# Designing a minibinder against a bacterial plasmid stabilization protein

The target is a bacterial plasmid stabilization protein: MTIKPDKTFLKRAKKLLKRNPVLREVYKNLYGKLSSDPFDSTLHTHALTGDLRGKYACSLTYELRIIFKLSDDTIHLLDIGTHDEVY

The starting binder, our first lead: SEEEEEEEEGLGEEGRREAIDDAAFRLYNFGIHADVMKALGKPVTLREMEEFARELKREFSRSILRRAVERAKRELRGFGAEDFIEEMERLLQ

Predicted structure:
């Protein structure tokens, strides 16, 4: 699947990854899993409800989530951060 | 010319640093994408790289992109995307 990050995602991902080389490795691994199957069990992907209906969250780490939506063959990365930052 | 580049950008010192950071991350992120897609047997095409380069040129000045490429080269070293960043350097001039 094709991945297209939006501007909010890029800005927040930049800040998170700039000072954390270990997180960069985790991010690369997650990017590969998302591209292959956004519902891979190791991603812990789940559908969101309420105001975030139509979107999904997956786990980058125990505390960090990536919010995305699906449109045809494209994964749109919308946001990244902790629970309080993205929900 | 330094003055011409600064005028072309229309940015203050803080804005210039943020733009370089943004452009460098765009290059880094697409480099990760390219490496992942190569490993999946669906390598990024020259056409896709050219489109990405055109997108960057619409968003950032030449001077910003030159600095961003230098930064991305350092950050992508060791992640298997060196061929990607070298090709992008050529496309971005």

All structures and binding effects here are computed rather than measured.

## Round 1

Is the binder swap Ile32Glu predicted to be better, worse or a tie? Far worse. Ile32, in the binder's second helix, rests against target Lys28 and Tyr31, and the variant cannot be placed reliably. Burying a charge here probably costs more than the nearby lysine can repay.

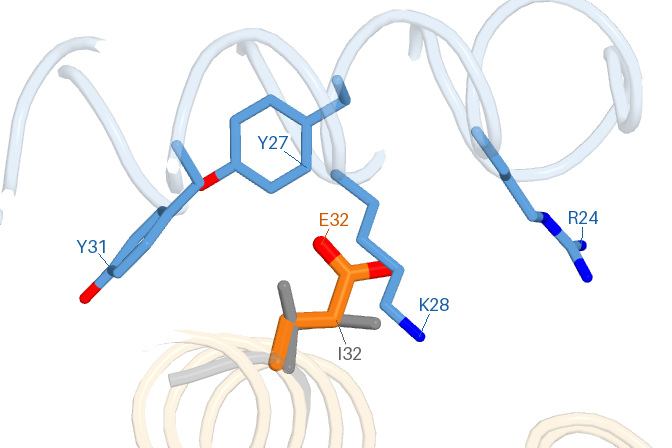
Ile32Glu overlaid on the earlier pose, with the old side chain gray, the new one orange and target Arg24, Tyr27, Lys28 and Tyr31 blue. Each close-up shows one of several predicted models, with close polar atoms joined by dashes; a bond that most other predictions lack is treated as absent in the text.

## Round 2

Tighter or looser binding after Glu18Ile/Phe25Met/Ile32Glu? Much looser, by prediction. In the starting binder, Glu18 forms a salt bridge with target Lys14, and Phe25 nestles among target Leu10, Ala13, Lys14 and Leu17. The variant's placement is uncertain. Ile32Glu alone could account for the loss, so the other swaps cannot be judged.

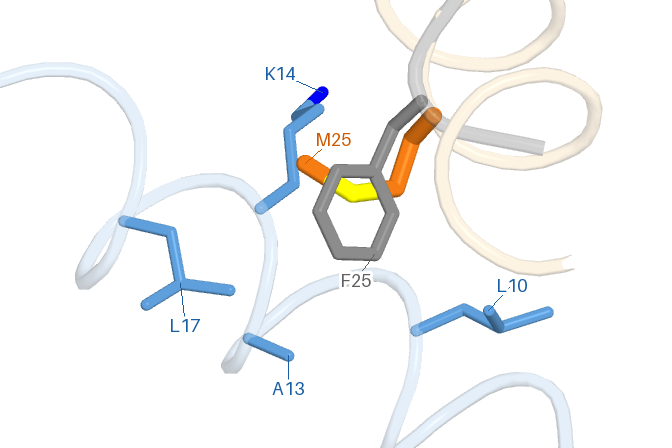
Phe25Met overlaid on the earlier pose, beside target Leu10, Ala13, Lys14 and Leu17.

## Round 3

Following His33Glu, how does the binder compare with the current lead? It is predicted to bind worse. His33, in helix 2, lies against target Tyr31 and hydrogen-bonds to it, whereas glutamate only grazes target Thr2, Ile3 and Tyr31. Binder Tyr28 also loses target Arg24, while binder Leu40 gains packing against target Ser35. A carboxylate seems a poor substitute for the ring beside this tyrosine.

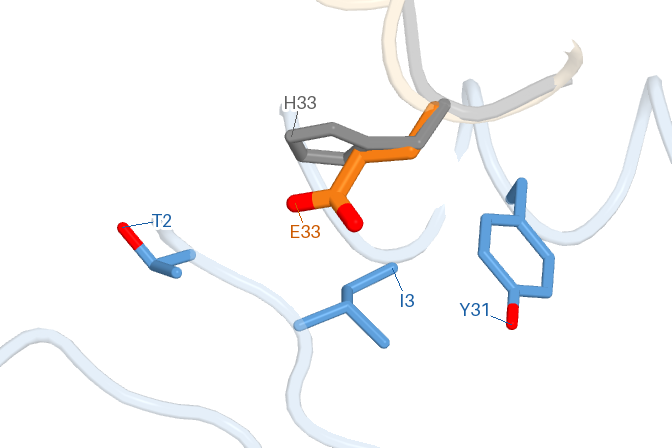
His33Glu with target Thr2, Ile3 and Tyr31.

## Round 4

Would you expect Asp21Trp to keep, gain or lose binding? It is expected to lose some, so the starting design still leads. Asp21, in helix 2, pairs with the positive charge of target Lys18. Tryptophan removes that pairing and adds bulk. Either could matter, but the modelled arrangement is too uncertain to tell.

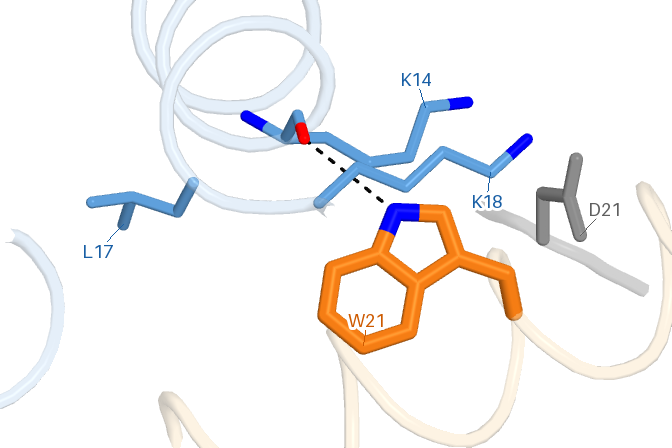
Asp21Trp with target Lys14, Leu17 and Lys18.

## Round 5

Does binding survive Leu40Gln intact? Yes, and it is predicted to improve. Leu40, late in helix 2, only brushes target Ser35 and Ser36. Glutamine hydrogen-bonds to both serines and to the backbone of target Gly32, suggesting that an amide suits this polar patch better than a hydrocarbon does. The swap is carried forward.

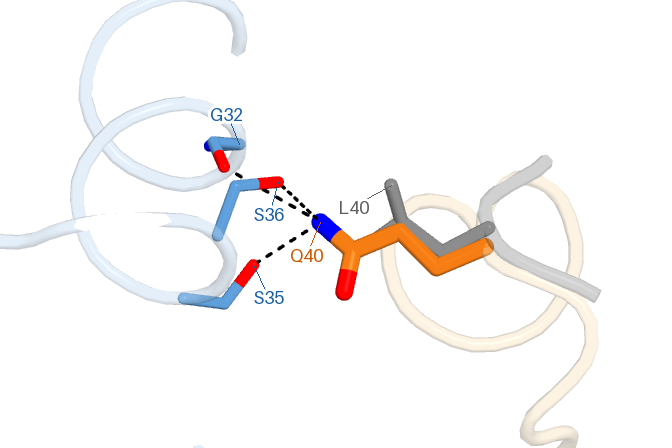
Leu40Gln with target Gly32, Ser35 and Ser36.

## Round 6

Does Val36Ala weaken or strengthen binding? It strengthens predicted binding and joins the current lead. Val36, in helix 2, presses against target Tyr31 and Gly32, which alanine hardly reaches. Binder Tyr28 and Asn29 now pack against target Tyr27, and Asn29 gains a hydrogen bond to target Tyr31.

In exchange, binder Asp35 stops packing against target Lys28, and binder Gln40 loses its bonds to target Gly32 and Ser36. The smaller side chain may let the helix settle more favorably overall.

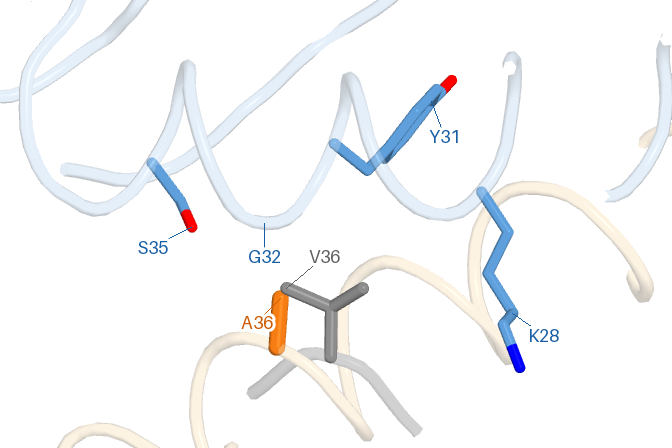
Val36Ala with target Lys28, Tyr31, Gly32 and Ser35.

## Round 7

Would you call Ala19Leu better, worse or a tie? A predicted tie, and tied variants are not carried forward. Position 19 belongs to the binder's helix 2, but neither side chain keeps contact with the target, so the added hydrophobic surface apparently goes unused.

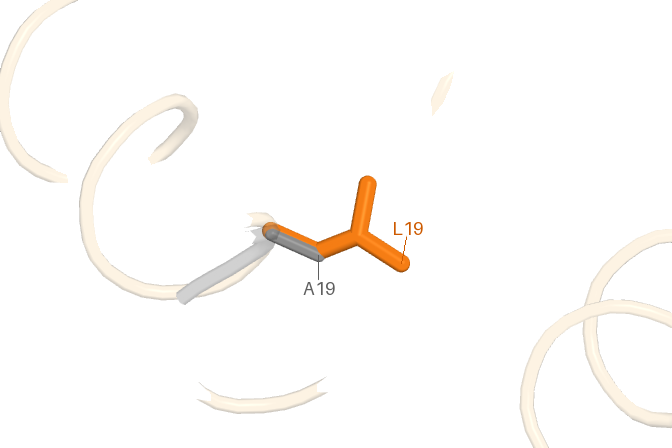
Ala19Leu, with no target residue close enough to draw.

## Round 8

Is binding tighter or looser with Asp22Asn? Neither, really, in the prediction. The salt bridge from this helix 2 position to target Lys14 becomes a hydrogen bond. A neutral polar partner seems to serve the lysine about as well as a charged one.

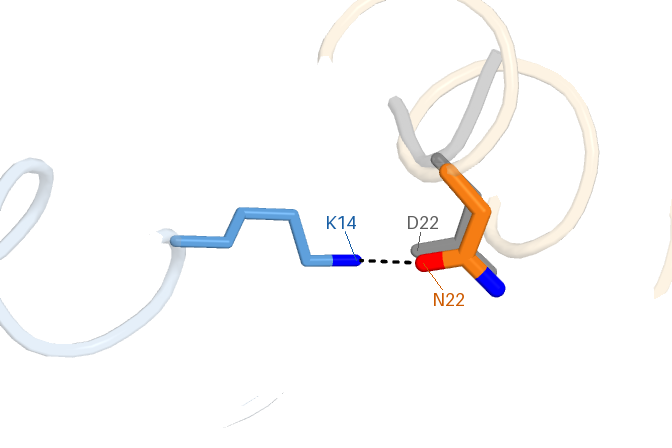
Asp22Asn with target Lys14.

## Round 9

How does the Glu18Trp variant compare with the current lead? Its computed binding is far worse, and it is set aside. By now binder Glu18, early in helix 2, only skims target Lys14, and tryptophan does the same. The contacts do not explain this large loss.

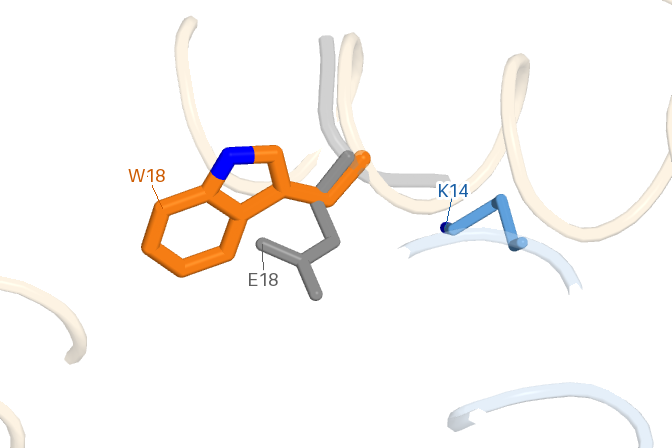
Glu18Trp with target Lys14.

## Round 10

Is Arg26Gln/His33Gln/Met37Arg likely to keep, gain or lose binding? It is predicted to gain, and all three helix 2 swaps enter the current lead. Gln26 leans on target Leu10, as arginine did. Gln33 retains histidine's packing against target Ile3 and Tyr31, gives up that against Thr2, and hydrogen-bonds to the Ile3 backbone. Arg37, like methionine, makes only glancing contact near target Met1 and Ser35.

Elsewhere, binder Gln40 regains its bond to target Gly32, binder Glu48 bonds to target Thr2, and binder Tyr28 leaves target Tyr27. The new hydrogen bonds plausibly help, but no single swap can take the credit.

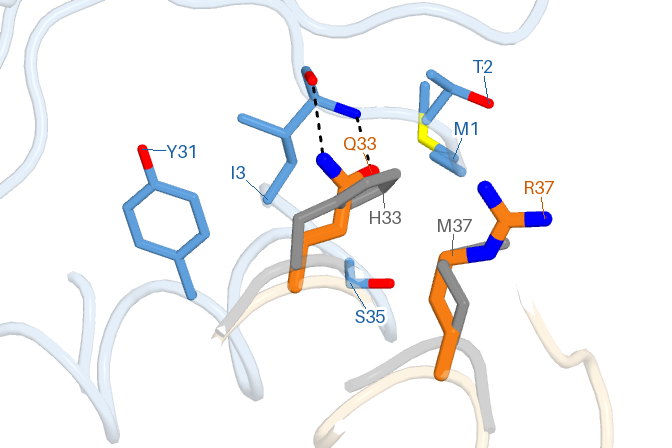
His33Gln and Met37Arg with target Met1, Thr2, Ile3, Tyr31 and Ser35.

## Round 11

Does binding come through Asp21Glu/Phe79Glu/Met88Leu intact? Yes, it is predicted to hold level, so the current lead stays. Glu21 forms a salt bridge with target Lys18, which Asp21 now scarcely reaches. Binder loop position 79 trades packing against target Lys28 for a salt bridge, while position 88, in helix 5, stays off the interface. Binder Tyr28 also regains target Tyr27. These effects may be small or may cancel.

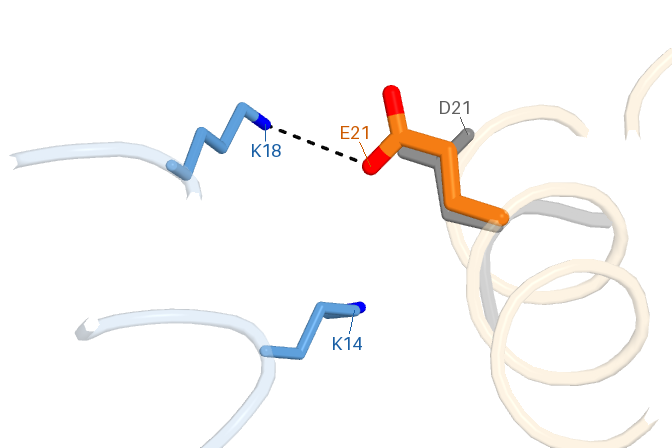
Asp21Glu with target Lys14 and Lys18.

## Round 12

Does Gln26Arg weaken or strengthen binding? Neither: the prediction is steady, and Gln26 stays. Both side chains lie against target Leu10, probably through their hydrocarbon stems, and binder Tyr28 again picks up target Tyr27. This reversal suggests that the gain in round 10 comes from His33Gln, Met37Arg or both.

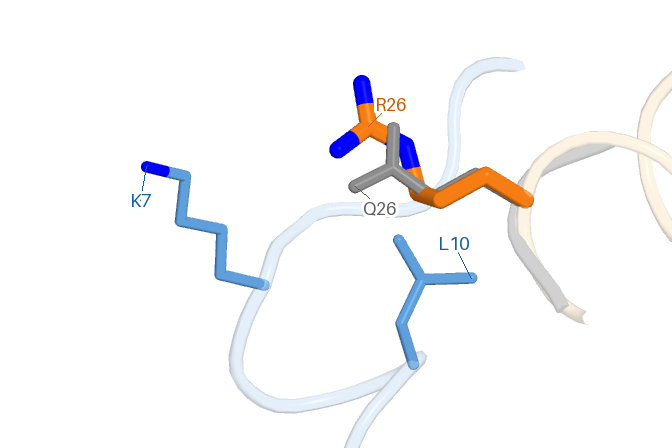
Gln26Arg with target Lys7 and Leu10.

## Round 13

Better, worse or a tie for Phe25Ile? Far worse in the prediction, so phenylalanine stays. Its ring, on helix 2, covers target Leu10, Ala13, Lys14 and Leu17, whereas the variant finds no dependable placement. Isoleucine is also hydrophobic, but its shorter, branched shape probably cannot cover the same patch.

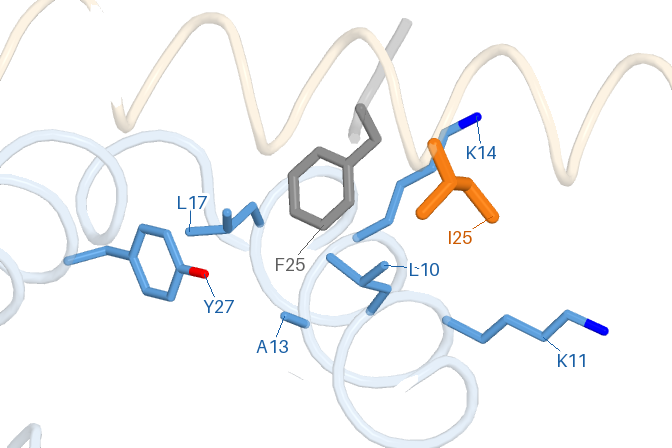
Phe25Ile with target Leu10, Ala13, Lys14, Leu17 and their neighbors.

## Round 14

Tighter or looser after Met49Ile? Neither, as modelled. Position 49 lies in the binder's third helix and has no lasting target contact with either residue, which may be why a change of hydrophobic shape is tolerated here.

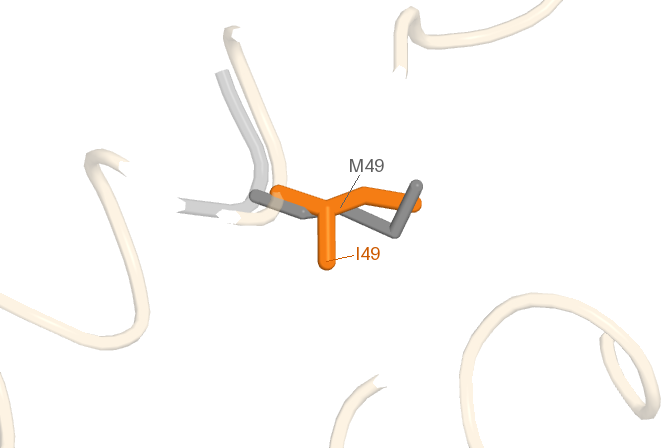
Met49Ile, with no target residue within drawing range.

## Round 15

After Asp35Asn, how does the binder stand against the current lead? It is predicted to bind comparably. Asp35, in helix 2, forms a salt bridge with target Lys28, while asparagine holds no stable contact. The bridge seems dispensable, as often happens when water can satisfy both charges.

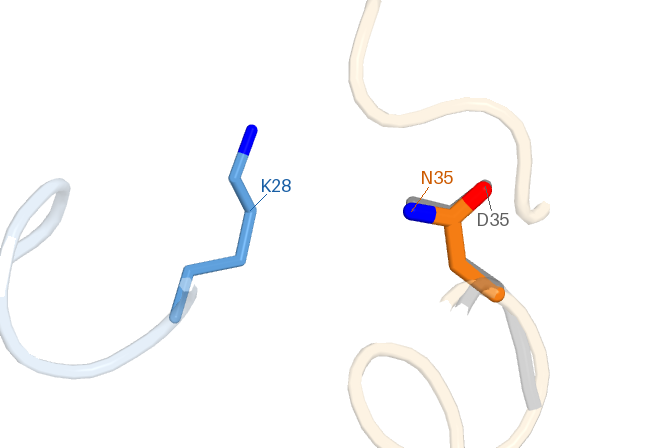
Asp35Asn with target Lys28.

## Round 16

Should we expect Glu50Arg to keep, gain or lose binding? It is expected to keep it. Neither residue at this helix 3 position engages the target consistently, so even a charge reversal appears to matter little.

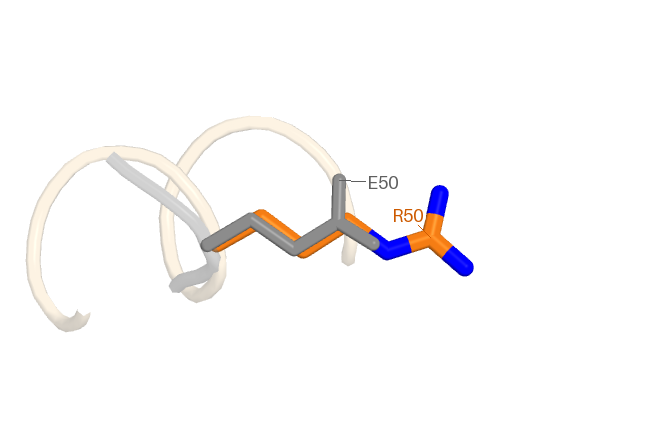
Glu50Arg, with no target residue near enough to show.

## Round 17

Does binding survive Asp21Glu on its own? Yes, predicted binding is about unchanged. The longer side chain turns a faint contact with target Lys14 and Lys18 into a salt bridge with Lys18. The attraction may be offset by the cost of restraining flexible side chains and displacing their water.

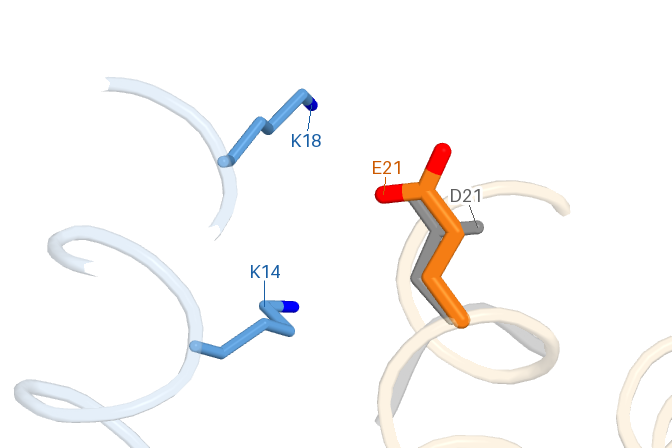
Asp21Glu beside target Lys14 and Lys18.

## Round 18

Does Asp21Glu/Met49Ile/Ser63Arg weaken or strengthen binding? Neither: computed binding holds steady. Binder Glu21 again pairs with target Lys18, and binder Tyr28 meets target Tyr27. Binder positions 49 and 63, in helices 3 and 4, have no regular target partner before or after. Combining two individually neutral swaps with another outside the interface brings no evident benefit.

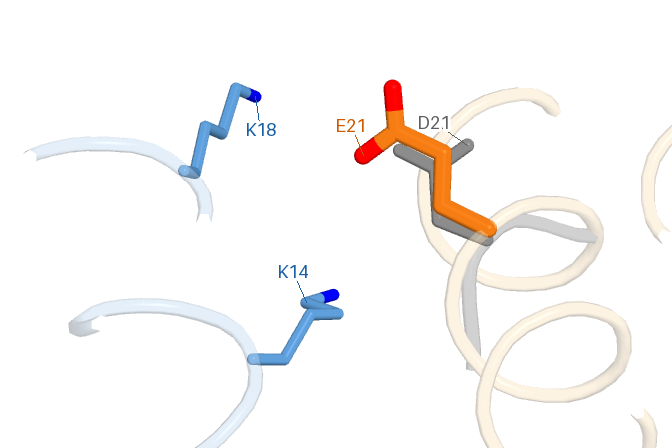
Asp21Glu near target Lys14 and Lys18.

## Round 19

Is Glu51Met better, worse or a tie? A predicted tie, leaving the current lead in place. Glu51, in binder helix 3, has only a slight contact with target Lys4, and methionine loses it. There was probably little attraction to give up.

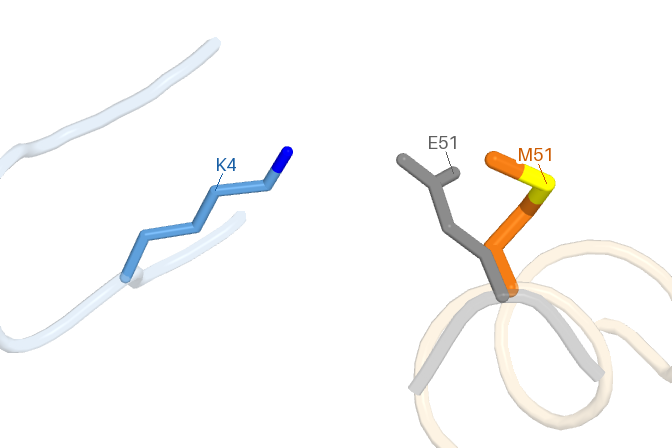
Glu51Met with target Lys4.

## What this target wants from a binder

The best design comes from round 10, carries Arg26Gln/His33Gln/Val36Ala/Met37Arg/Leu40Gln, and is predicted to bind far better than the start.

Its sequence: SEEEEEEEEGLGEEGRREAIDDAAFQLYNFGIQADARKAQGKPVTLREMEEFARELKREFSRSILRRAVERAKRELRGFGAEDFIEEMERLLQ

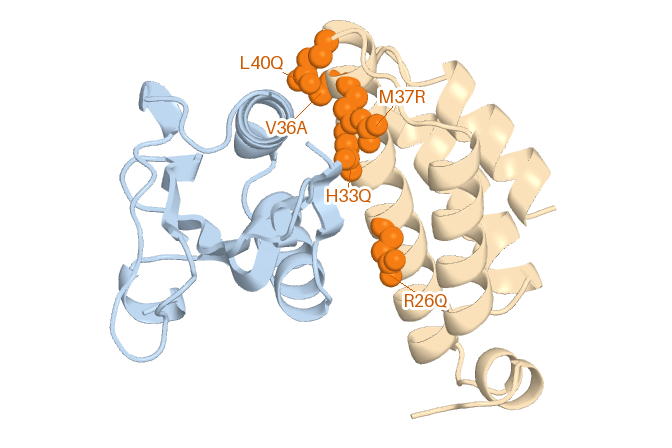
The final complex, with the target pale blue, the binder pale orange and side chains that differ from the start as orange spheres.

The predictions favor an interface carried by binder helix 2, with two hydrophobic anchors: aromatic Phe25 against target Leu10, Ala13, Lys14 and Leu17, and Ile32 against target Tyr27, Lys28 and Tyr31. Nearby, binder position 36 does better with a small alanine, and position 26 accepts glutamine or arginine against target Leu10.

Around this core they favor neutral hydrogen-bonding side chains. Binder Asn29 meets target Tyr27 and Tyr31, and binder Gln40 meets target Gly32 and Ser35. Binder Gln33 reaches the backbone of target Ile3, though its benefit is not separated from that of binder Arg37.

Individual salt bridges appear less important: replacing those at binder positions 22 and 35, or restoring one at 21, changes predicted binding little. The swaps to avoid in the binder are glutamate at 32 or 33, isoleucine at 25, and tryptophan at 18 or 21.